The target is phosphoglycolate phosphatase from Paracoccaceae, and the chain used here may be one domain of it.

Target sequence: MLPVVFDLDGTLIDSLPDVTKAVNLLLAEEGQPLLPQSVVNTFVGSGEKVLMQRLIAATAFTEADAERLMPRFIAHYKTAALDTRLFPGARSALDRLRAAGVPIGLCTNKPRAPLVPTLEAAGLGDVFGVVVAGDDLPLRKPDPAPLFHCFRALGAETGIYVGDSEVDAETAKRAGVPFVIYVHGIRVSPIEDIPHDVSFEDFAALDEILRTLQT

Starting binder, a 64-residue miniprotein: MKKEKLKEFKKRLKENGKDEAKRYKIFFEMEKEFKDSDYEFFDKLEELANNGKWEEFDKLLEKL

Structure prediction before any mutation:
């Protein structure tokens, strides 16, 4: 059976409200105007350094502020992640895949420091055969290297990638693997403009989709 | 649950009606204290705050 590798934020966990809270707490502390969630949506998916760059570009901060702001953002995000919410049906889908003997992994641009408490809070600490965080390897998504690392750790040279964003789609394209996209995730483009093999909105459908792609 | 604490948070929010940054910090404190009592209600307040919809936020808050 081909392994299945998942993105985390916007695929398995509904994290955009948590990221927005962390950003707006930081902005409130600095006496800056708050940002709507629709704007914060555009910062997510490429790792926290890129998030900070985009936050700076959208505010009165300058690049000189990044070093002092980053640790405070991470602290706020760790606190917000304690209330992490799995998308409906996501846990059940992971459990069914494991019961069927499908190797599963996690490939995220999230750094390991906030990743660990996020997985524990979501009850995902022991679910995956491999977990690759954004700072584990020299290259991040959309470079395919982290995804290939996941497949190899799961005993394969290829597999299926499940994600929600433009970054995930580009990763799968560069890796040359099937891409299954969750429609309720964190993206800016309409779903029809993002390359994918199959889309889904309900995790109850995921087993059948993945089984079809295995053939 | 502390009716007095909730009244105090609602008063602090009203007193800071023009200071979005202070309102957000007060809301975050209130959310930490009371969200367990009604996750759906506080998720709605959070959505409104995160989108700058403070008039709608205040109307909803009055129901609490």
């Amino acid at each position: 059976m081909l392994p299945v590798v998942f993105d985390l934020d916007g695929t398995l966990i509904d994290s955009l409200p948590d990221v927005t809270k962390a950003v707006n707490l930081l902005l409130a502390e600095e006496g800056q105007p708050l940002l709507p969630q629709s704007v914060v949506n555009t910062f997510v998916g490429s790792g926290e350094k890129v998030l900070m760059q985009r936050l700076i570009a959208a505010t009165a901060f300058t690049e000189a502020d990044a070093e002092r702001l980053m640790p405070r953002f991470i602290a706020h995000y760790k606190t917000a992640a304690l209330d992490t919410r799995l998308f409906p049906g996501a846990r059940s889908a992971l459990d069914r895949l494991r019961a069927a003997g499908v190797p599963i992994g996690l490939c995220t641009n999230k750094p390991r420091a906030p990743l660990v408490p996020t997985l524990e809070a979501a009850g995902l600490g022991d679910v995956f055969g491999v977990v690759v965080a954004g700072d584990d390897l020299p290259l991040r998504k959309p470079d395919p290297a982290p995804l290939f690392h996941c497949f190899r750790a799961l005993g394969a040279e290829t597999g299926i990638y499940v994600g929600d964003s433009e970054v995930d789609a580009e990763t799968a394209k560069r890796a040359g693997v099937p891409f299954v996209i969750y429609v309720h995730g964190i993206r800016v483009s309409p779903i029809e403009d993002i390359p994918h093999d199959v889309s889904f909105e309900d995790f109850a459908a995921l087993d059948e989709i993945l089984r079809t792609l295995q053939t | 649950m502390k009716k007095e604490k909730l009244k105090e948070f609602k008063k602090r929010l009203k007193e800071n009606g023009k200071d979005e940054a202070k309102r957000y910090k007060i809301f975050f404190e209130m959310e930490k204290e009371f969200k367990d009592s009604d996750y759906e209600f506080f998720d709605k307040l959070e959505e409104l705050a995160n989108n700058g919809k403070w008039e709608e936020f205040d109307k909803l808050l009055e129901k609490l």

Every structure and every effect described here is computed, and none has been measured.

What happens if the starting binder takes three substitutions at once, K5E, E46Q and N50D? K5, on the binder's first helix, has no steady contact with the target. E46, on the third helix, lies against the target's K21 and forms a salt bridge with it. N50, further along that helix, packs on the target's T20 and shares a backbone-to-backbone H-bond with Q37. The modelled interface improves, so this mutant becomes the best design so far. E5 still touches nothing steadily. Q46 gives up the salt bridge but stays against K21, and its side chain H-bonds to the backbone of P17. D50 keeps T20 and swaps the Q37 bond for one to N24. The new polar contacts may account for the gain, though the three changes cannot be separated here.

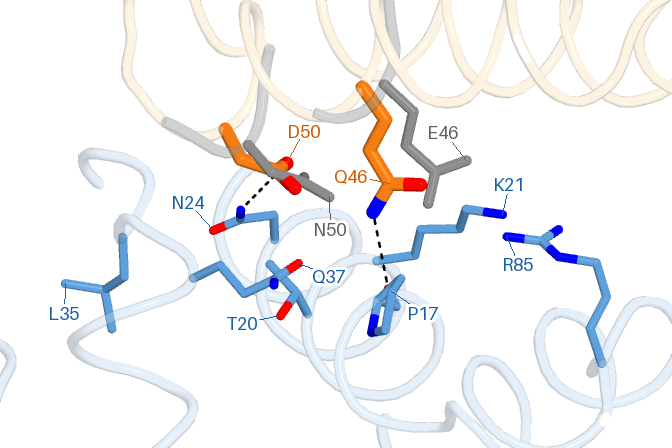
Close-up of E46Q and N50D, with the old side chains in gray, the new ones in orange and target residues, including P17, K21 and N24, in blue. Only one of the repeated predictions is pictured each time, with dashes for its possible hydrogen bonds; the discussion ignores those that don't recur across predictions.

Would methionine serve at two positions facing K21, through K35M and Q46M? K35, on the binder's second helix, sits near the target's K21 and R85, all three positively charged. Q46 holds the backbone of P17 and rests on K21. This mutant is far inferior by the computed score, and the best design so far stays as it was. The model no longer settles on a dependable placement, so there are no new contacts to read. Methionine cannot replace the H-bond of Q46, which is a possible reason, but the pair was changed together.

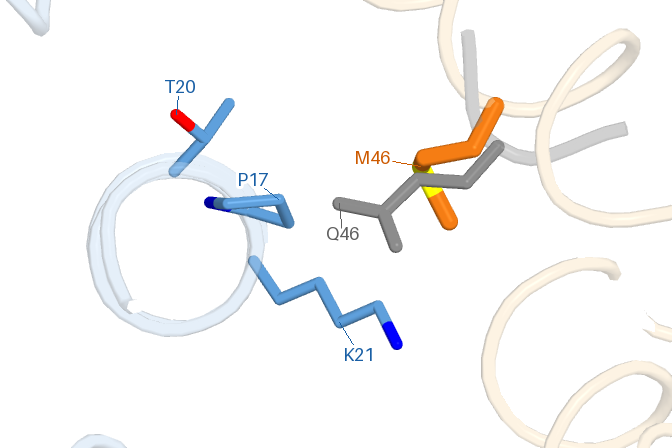
Close-up of Q46M, with the target's P17, T20 and K21.

Can the third helix take a larger aromatic and a positive charge, as Q46Y with D50R? Q46 bonds to the backbone of P17 and lies on K21, while D50 packs on T20 and H-bonds to N24. The substitutions are predicted to weaken binding severely, and they are dropped. The modelled complex loses its definite arrangement. Arginine is bulkier than aspartate and reverses its charge, which probably suits this spot poorly, but Q46Y may share the blame.

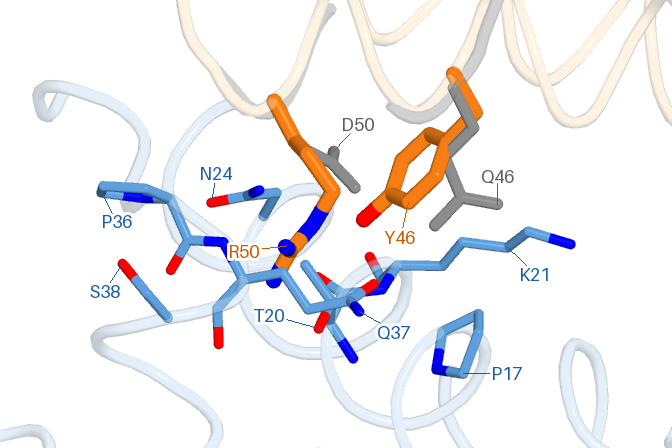
Close-up of Q46Y and D50R laid onto the earlier design's pose, with target residues including P17, K21, N24 and Q37.

What if aromatic residues replace two charged ones, K25W and D43Y? K25, on the second helix, only grazes the target's L25 and E29. D43, on the third, forms a salt bridge with R85. The modelled interface deteriorates drastically, and the best design so far is kept. No trustworthy binding position emerges for W25 or Y43. Tyrosine has no negative charge to pair with R85, so the lost salt bridge is a likely contributor; the effect of K25W alone remains unknown.

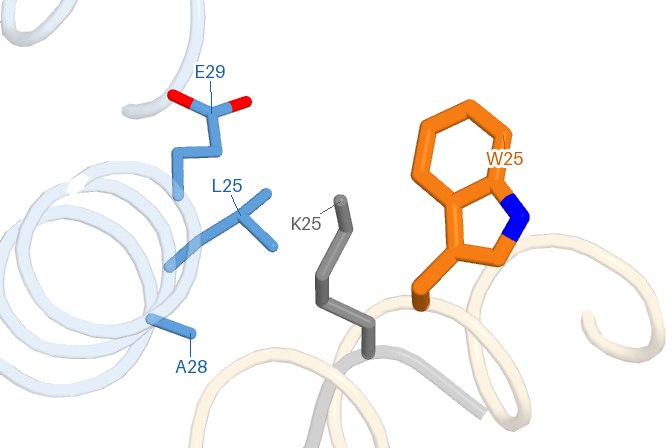
Close-up of K25W laid onto the earlier design's pose, with the target's L25, A28 and E29.

Does a negative charge at position 25 work better, in K25E combined with Q46Y? K25 has only its light touch on L25 and E29, and Q46 has its bond to the P17 backbone and its packing on K21. Again the mutant is inferior by a wide margin in the computed ranking, and nothing carries forward. The prediction gives no reliable pose. E25 would bring a negative charge near the target's own E29, a plausible source of repulsion, but Q46Y is present too.

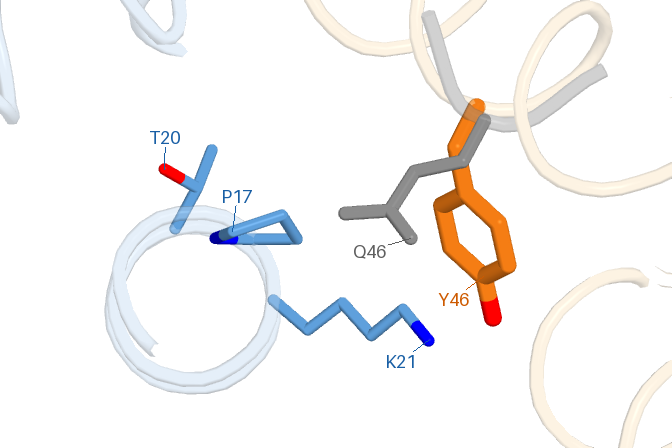
Close-up of Q46Y, with the target's P17, T20 and K21.

What does D50N do by itself, returning position 50 to the residue it had at the start? D50 packs on T20 and H-bonds to N24. This single substitution is predicted to weaken binding, plainly but not drastically, so D50 stays. N50 keeps T20, bonds through its side chain to the backbone of P17, and regains the backbone-to-backbone H-bond with Q37. Elsewhere, the binder's K35 now packs on the target's D83. The contact list has grown, so contacts alone do not explain the loss. Still, with nothing else altered, the comparison favors aspartate here.

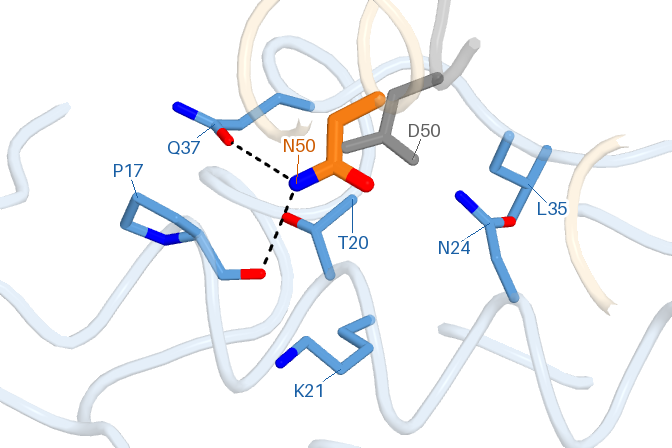
Close-up of D50N, with target residues including P17, T20, N24 and Q37.

How does the second helix respond to E20L and F28R together? E20 packs on the target's L34, and F28 packs on L25 and T79. The modelled interface collapses in the ranking, and both substitutions are discarded. The complex has no well-defined pose. Placing a charged arginine where phenylalanine met the greasy L25 is a likely problem, although E20L could also matter.

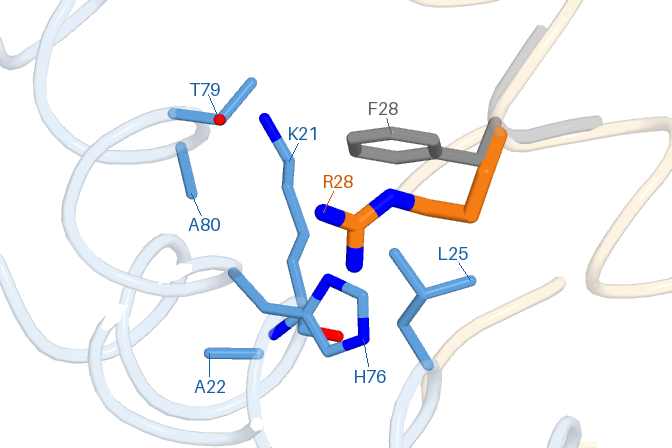
Close-up of F28R laid onto the earlier design's pose, with target residues including K21, L25 and T79.

Suppose position 28 stays hydrophobic but shrinks, with F28I alone? F28 lies against L25 and T79. The mutant is superior by the computed score, and it becomes the best design so far. I28 keeps L25, lets go of T79 and packs on K21, while the binder's Y24 adds a contact with A28. A smaller aliphatic side chain seems to fit beside L25 without losing the hydrophobic character that the site favors.

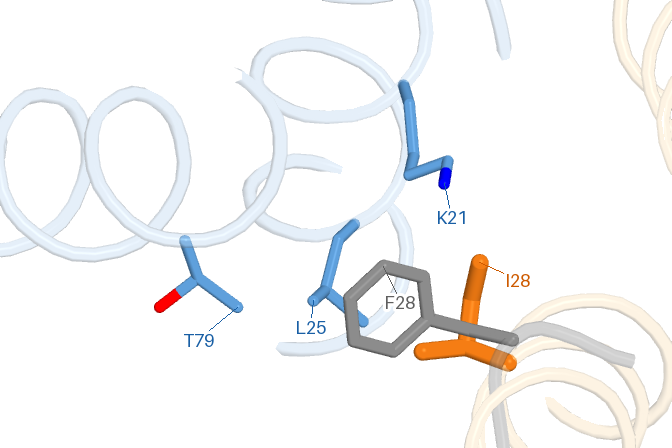
Close-up of F28I, with the target's K21, L25 and T79.

Could a longer, neutral side chain do the work of D50, as in D50Q? D50 packs on T20 and H-bonds to N24. The prediction turns sharply against this mutant, and aspartate is retained. Q50 still touches T20, but the bond to N24 is gone. The neighboring Q46 also loses both its H-bond to the P17 backbone and its packing on K21. The extra length and missing charge of glutamine may unsettle this stretch of the helix.

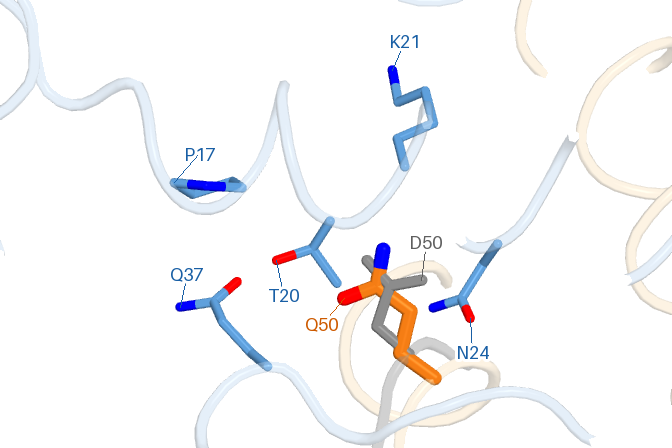
Close-up of D50Q, with the target's P17, T20, K21, N24 and Q37.

What if three third-helix positions change together: Q46W, D50Q and N51S? Q46 holds the P17 backbone and K21, D50 holds T20 and N24, and the side chain of N51 H-bonds to the backbone of Q37. Binding is predicted to be much weaker, and the best design so far is unchanged. No arrangement is modelled with assurance. D50Q has already done badly by itself, so it probably contributes; the separate effects of Q46W and N51S stay hidden.

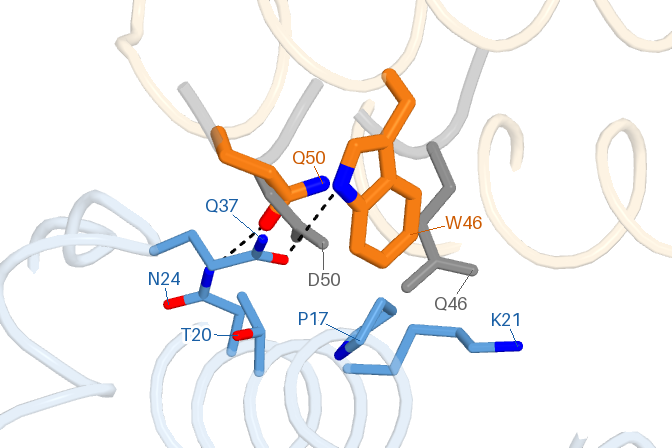
Close-up of Q46W and D50Q, with the target's P17, T20, K21, N24 and Q37.

Can K35 become proline, K35P? In the current design K35 forms a salt bridge with the target's D83, even though it also sits near the like-charged K21. The modelled interface suffers a severe setback, and lysine remains. The pose becomes uncertain. Proline has no charge to offer D83 and tends to disrupt a helix, so either effect, or both, could be responsible.

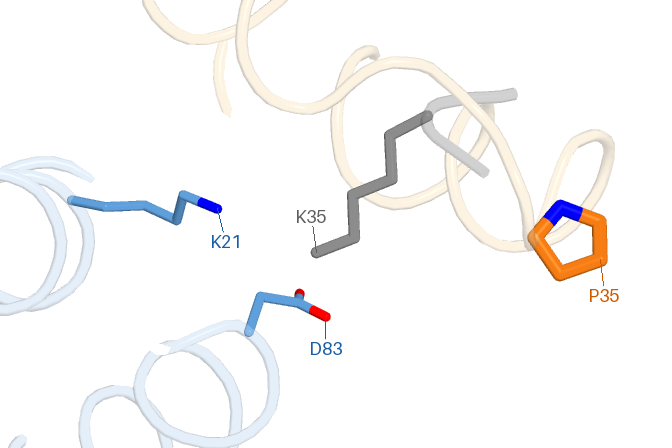
Close-up of K35P laid onto the earlier design's pose, with the target's K21 and D83.

How do E20L, E31R and N51D fare as a set? E20 packs on L34, E31 forms a salt bridge with K21 from the second helix, and N51 bonds to the backbone of Q37. This mutant is far inferior by the computed score and goes no further. The model cannot place it dependably. E31R sets a positive charge where a negative one paired with K21, so repulsion is a reasonable suspicion, but no single substitution can be held responsible.

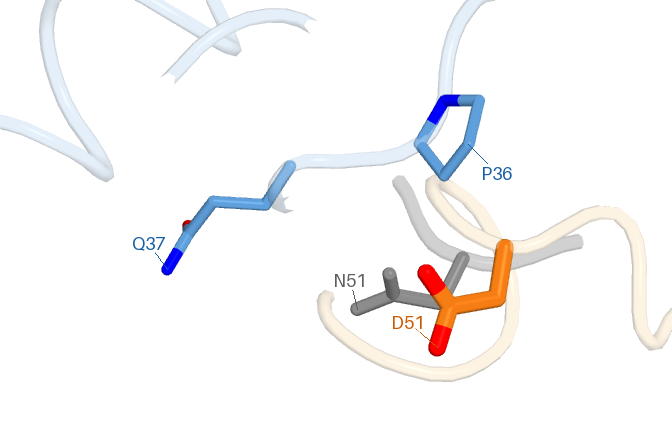
Close-up of N51D, with the target's P36 and Q37.

Would modest changes along the second helix be tolerated: E20D, Y24F and K25I? E20 packs on L34; Y24 reaches N24, L25, A28 and L34; K25 now packs on A28 and E29. The outcome is a large predicted loss, and all three original residues stay. No firm pose appears. The earlier contacts do not show why such small changes would cost so much, or which of them does the damage.

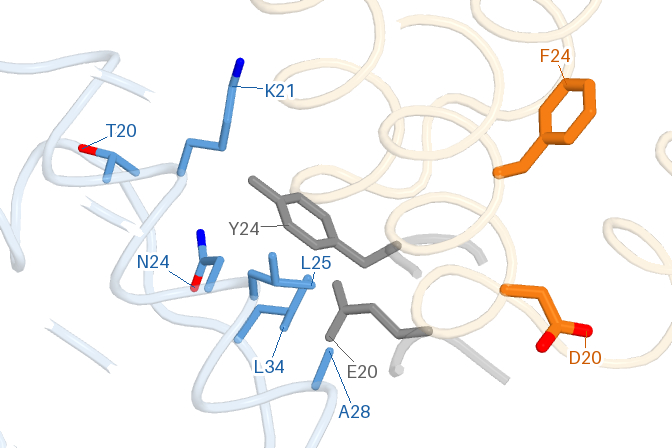
Close-up of E20D and Y24F laid onto the earlier design's pose, with target residues including N24, L25, A28 and L34.

Does tyrosine at position 46 do better beside a slightly larger neighbor, in Q46Y with A49V? Q46 has its usual hold on P17 and K21, and A49 makes only slight contact with L34. The modelled interface deteriorates greatly, and the substitutions are not kept. Y46 does find partners, packing on P17 and K21 and H-bonding to Q37, while V49 touches nothing steadily. But D50 exchanges T20 and N24 for packing on Q37, and Y24 loses A28. The bulk of tyrosine may push its surroundings out of place, although A49V could take part.

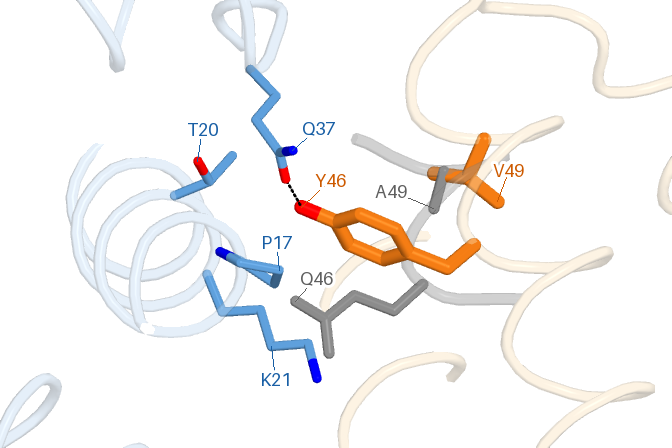
Close-up of Q46Y and A49V, with the target's P17, T20, K21 and Q37.

What do A21N and K25I bring as a pair on the second helix? A21 is a small residue packed on A28, and K25 packs on A28 and E29. The mutant is predicted to strengthen binding, and it replaces the best design so far. N21 keeps A28, adds G31, and its side chain H-bonds to the backbone of Q32. I25 retains the contacts of K25. The polar reach of asparagine offers a sensible explanation, but the share of K25I is not isolated.

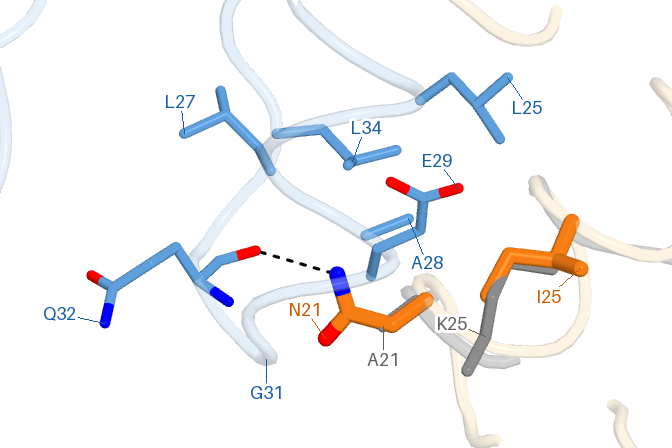
Close-up of A21N and K25I, with target residues including A28, E29, G31 and Q32.

This mutant is the overall best design, and its computed ranking is far above that of the starting binder. It carries K5E, A21N, K25I, F28I, E46Q and N50D.

Final binder sequence: MKKEELKEFKKRLKENGKDENKRYIIFIEMEKEFKDSDYEFFDKLQELADNGKWEEFDKLLEKL

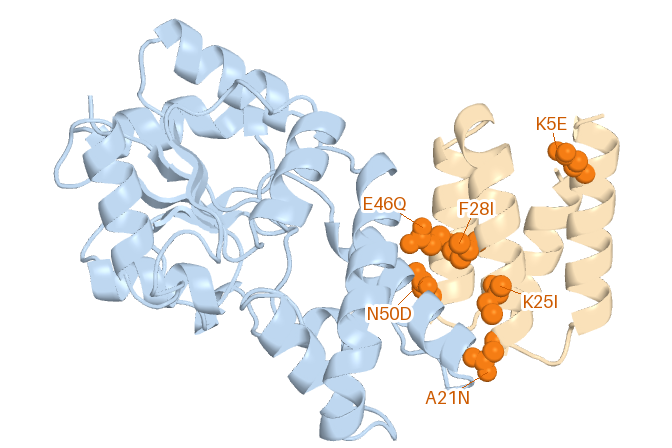
The whole final complex, with the target in pale blue, the binder in pale orange and the side chains that differ from the start as orange spheres.

What does this target want from a binder? The predictions favor two helices that combine modest hydrophobic side chains with well-placed polar ones. On the second helix, position 28 favors isoleucine over phenylalanine beside L25, and arginine there belongs to a failed pair. Position 25 accepts isoleucine next to A28 and E29 when N21 is present, yet the same substitution also appears in a failed trio, so its neighbors matter. N21 looks useful for reaching the Q32 backbone. Y24 spans N24, L25, A28 and L34 and is best left alone, as is E20 on L34, though neither has been tested singly.

Charge needs matching. E31 faces K21, D43 faces R85, and Y39, never varied, H-bonds to D83. At position 35 lysine is safer than proline; methionine fails only in company.

On the third helix, position 50 has the clearest evidence: aspartate outranks asparagine and, by far more, glutamine. Q46 suits the P17 backbone and K21, while methionine, tyrosine and tryptophan there all occur in failed combinations. The predictions therefore advise against bulk at 46, reversed charges at 31 and 50, and proline within the second helix, with firm single-substitution support only for the proline.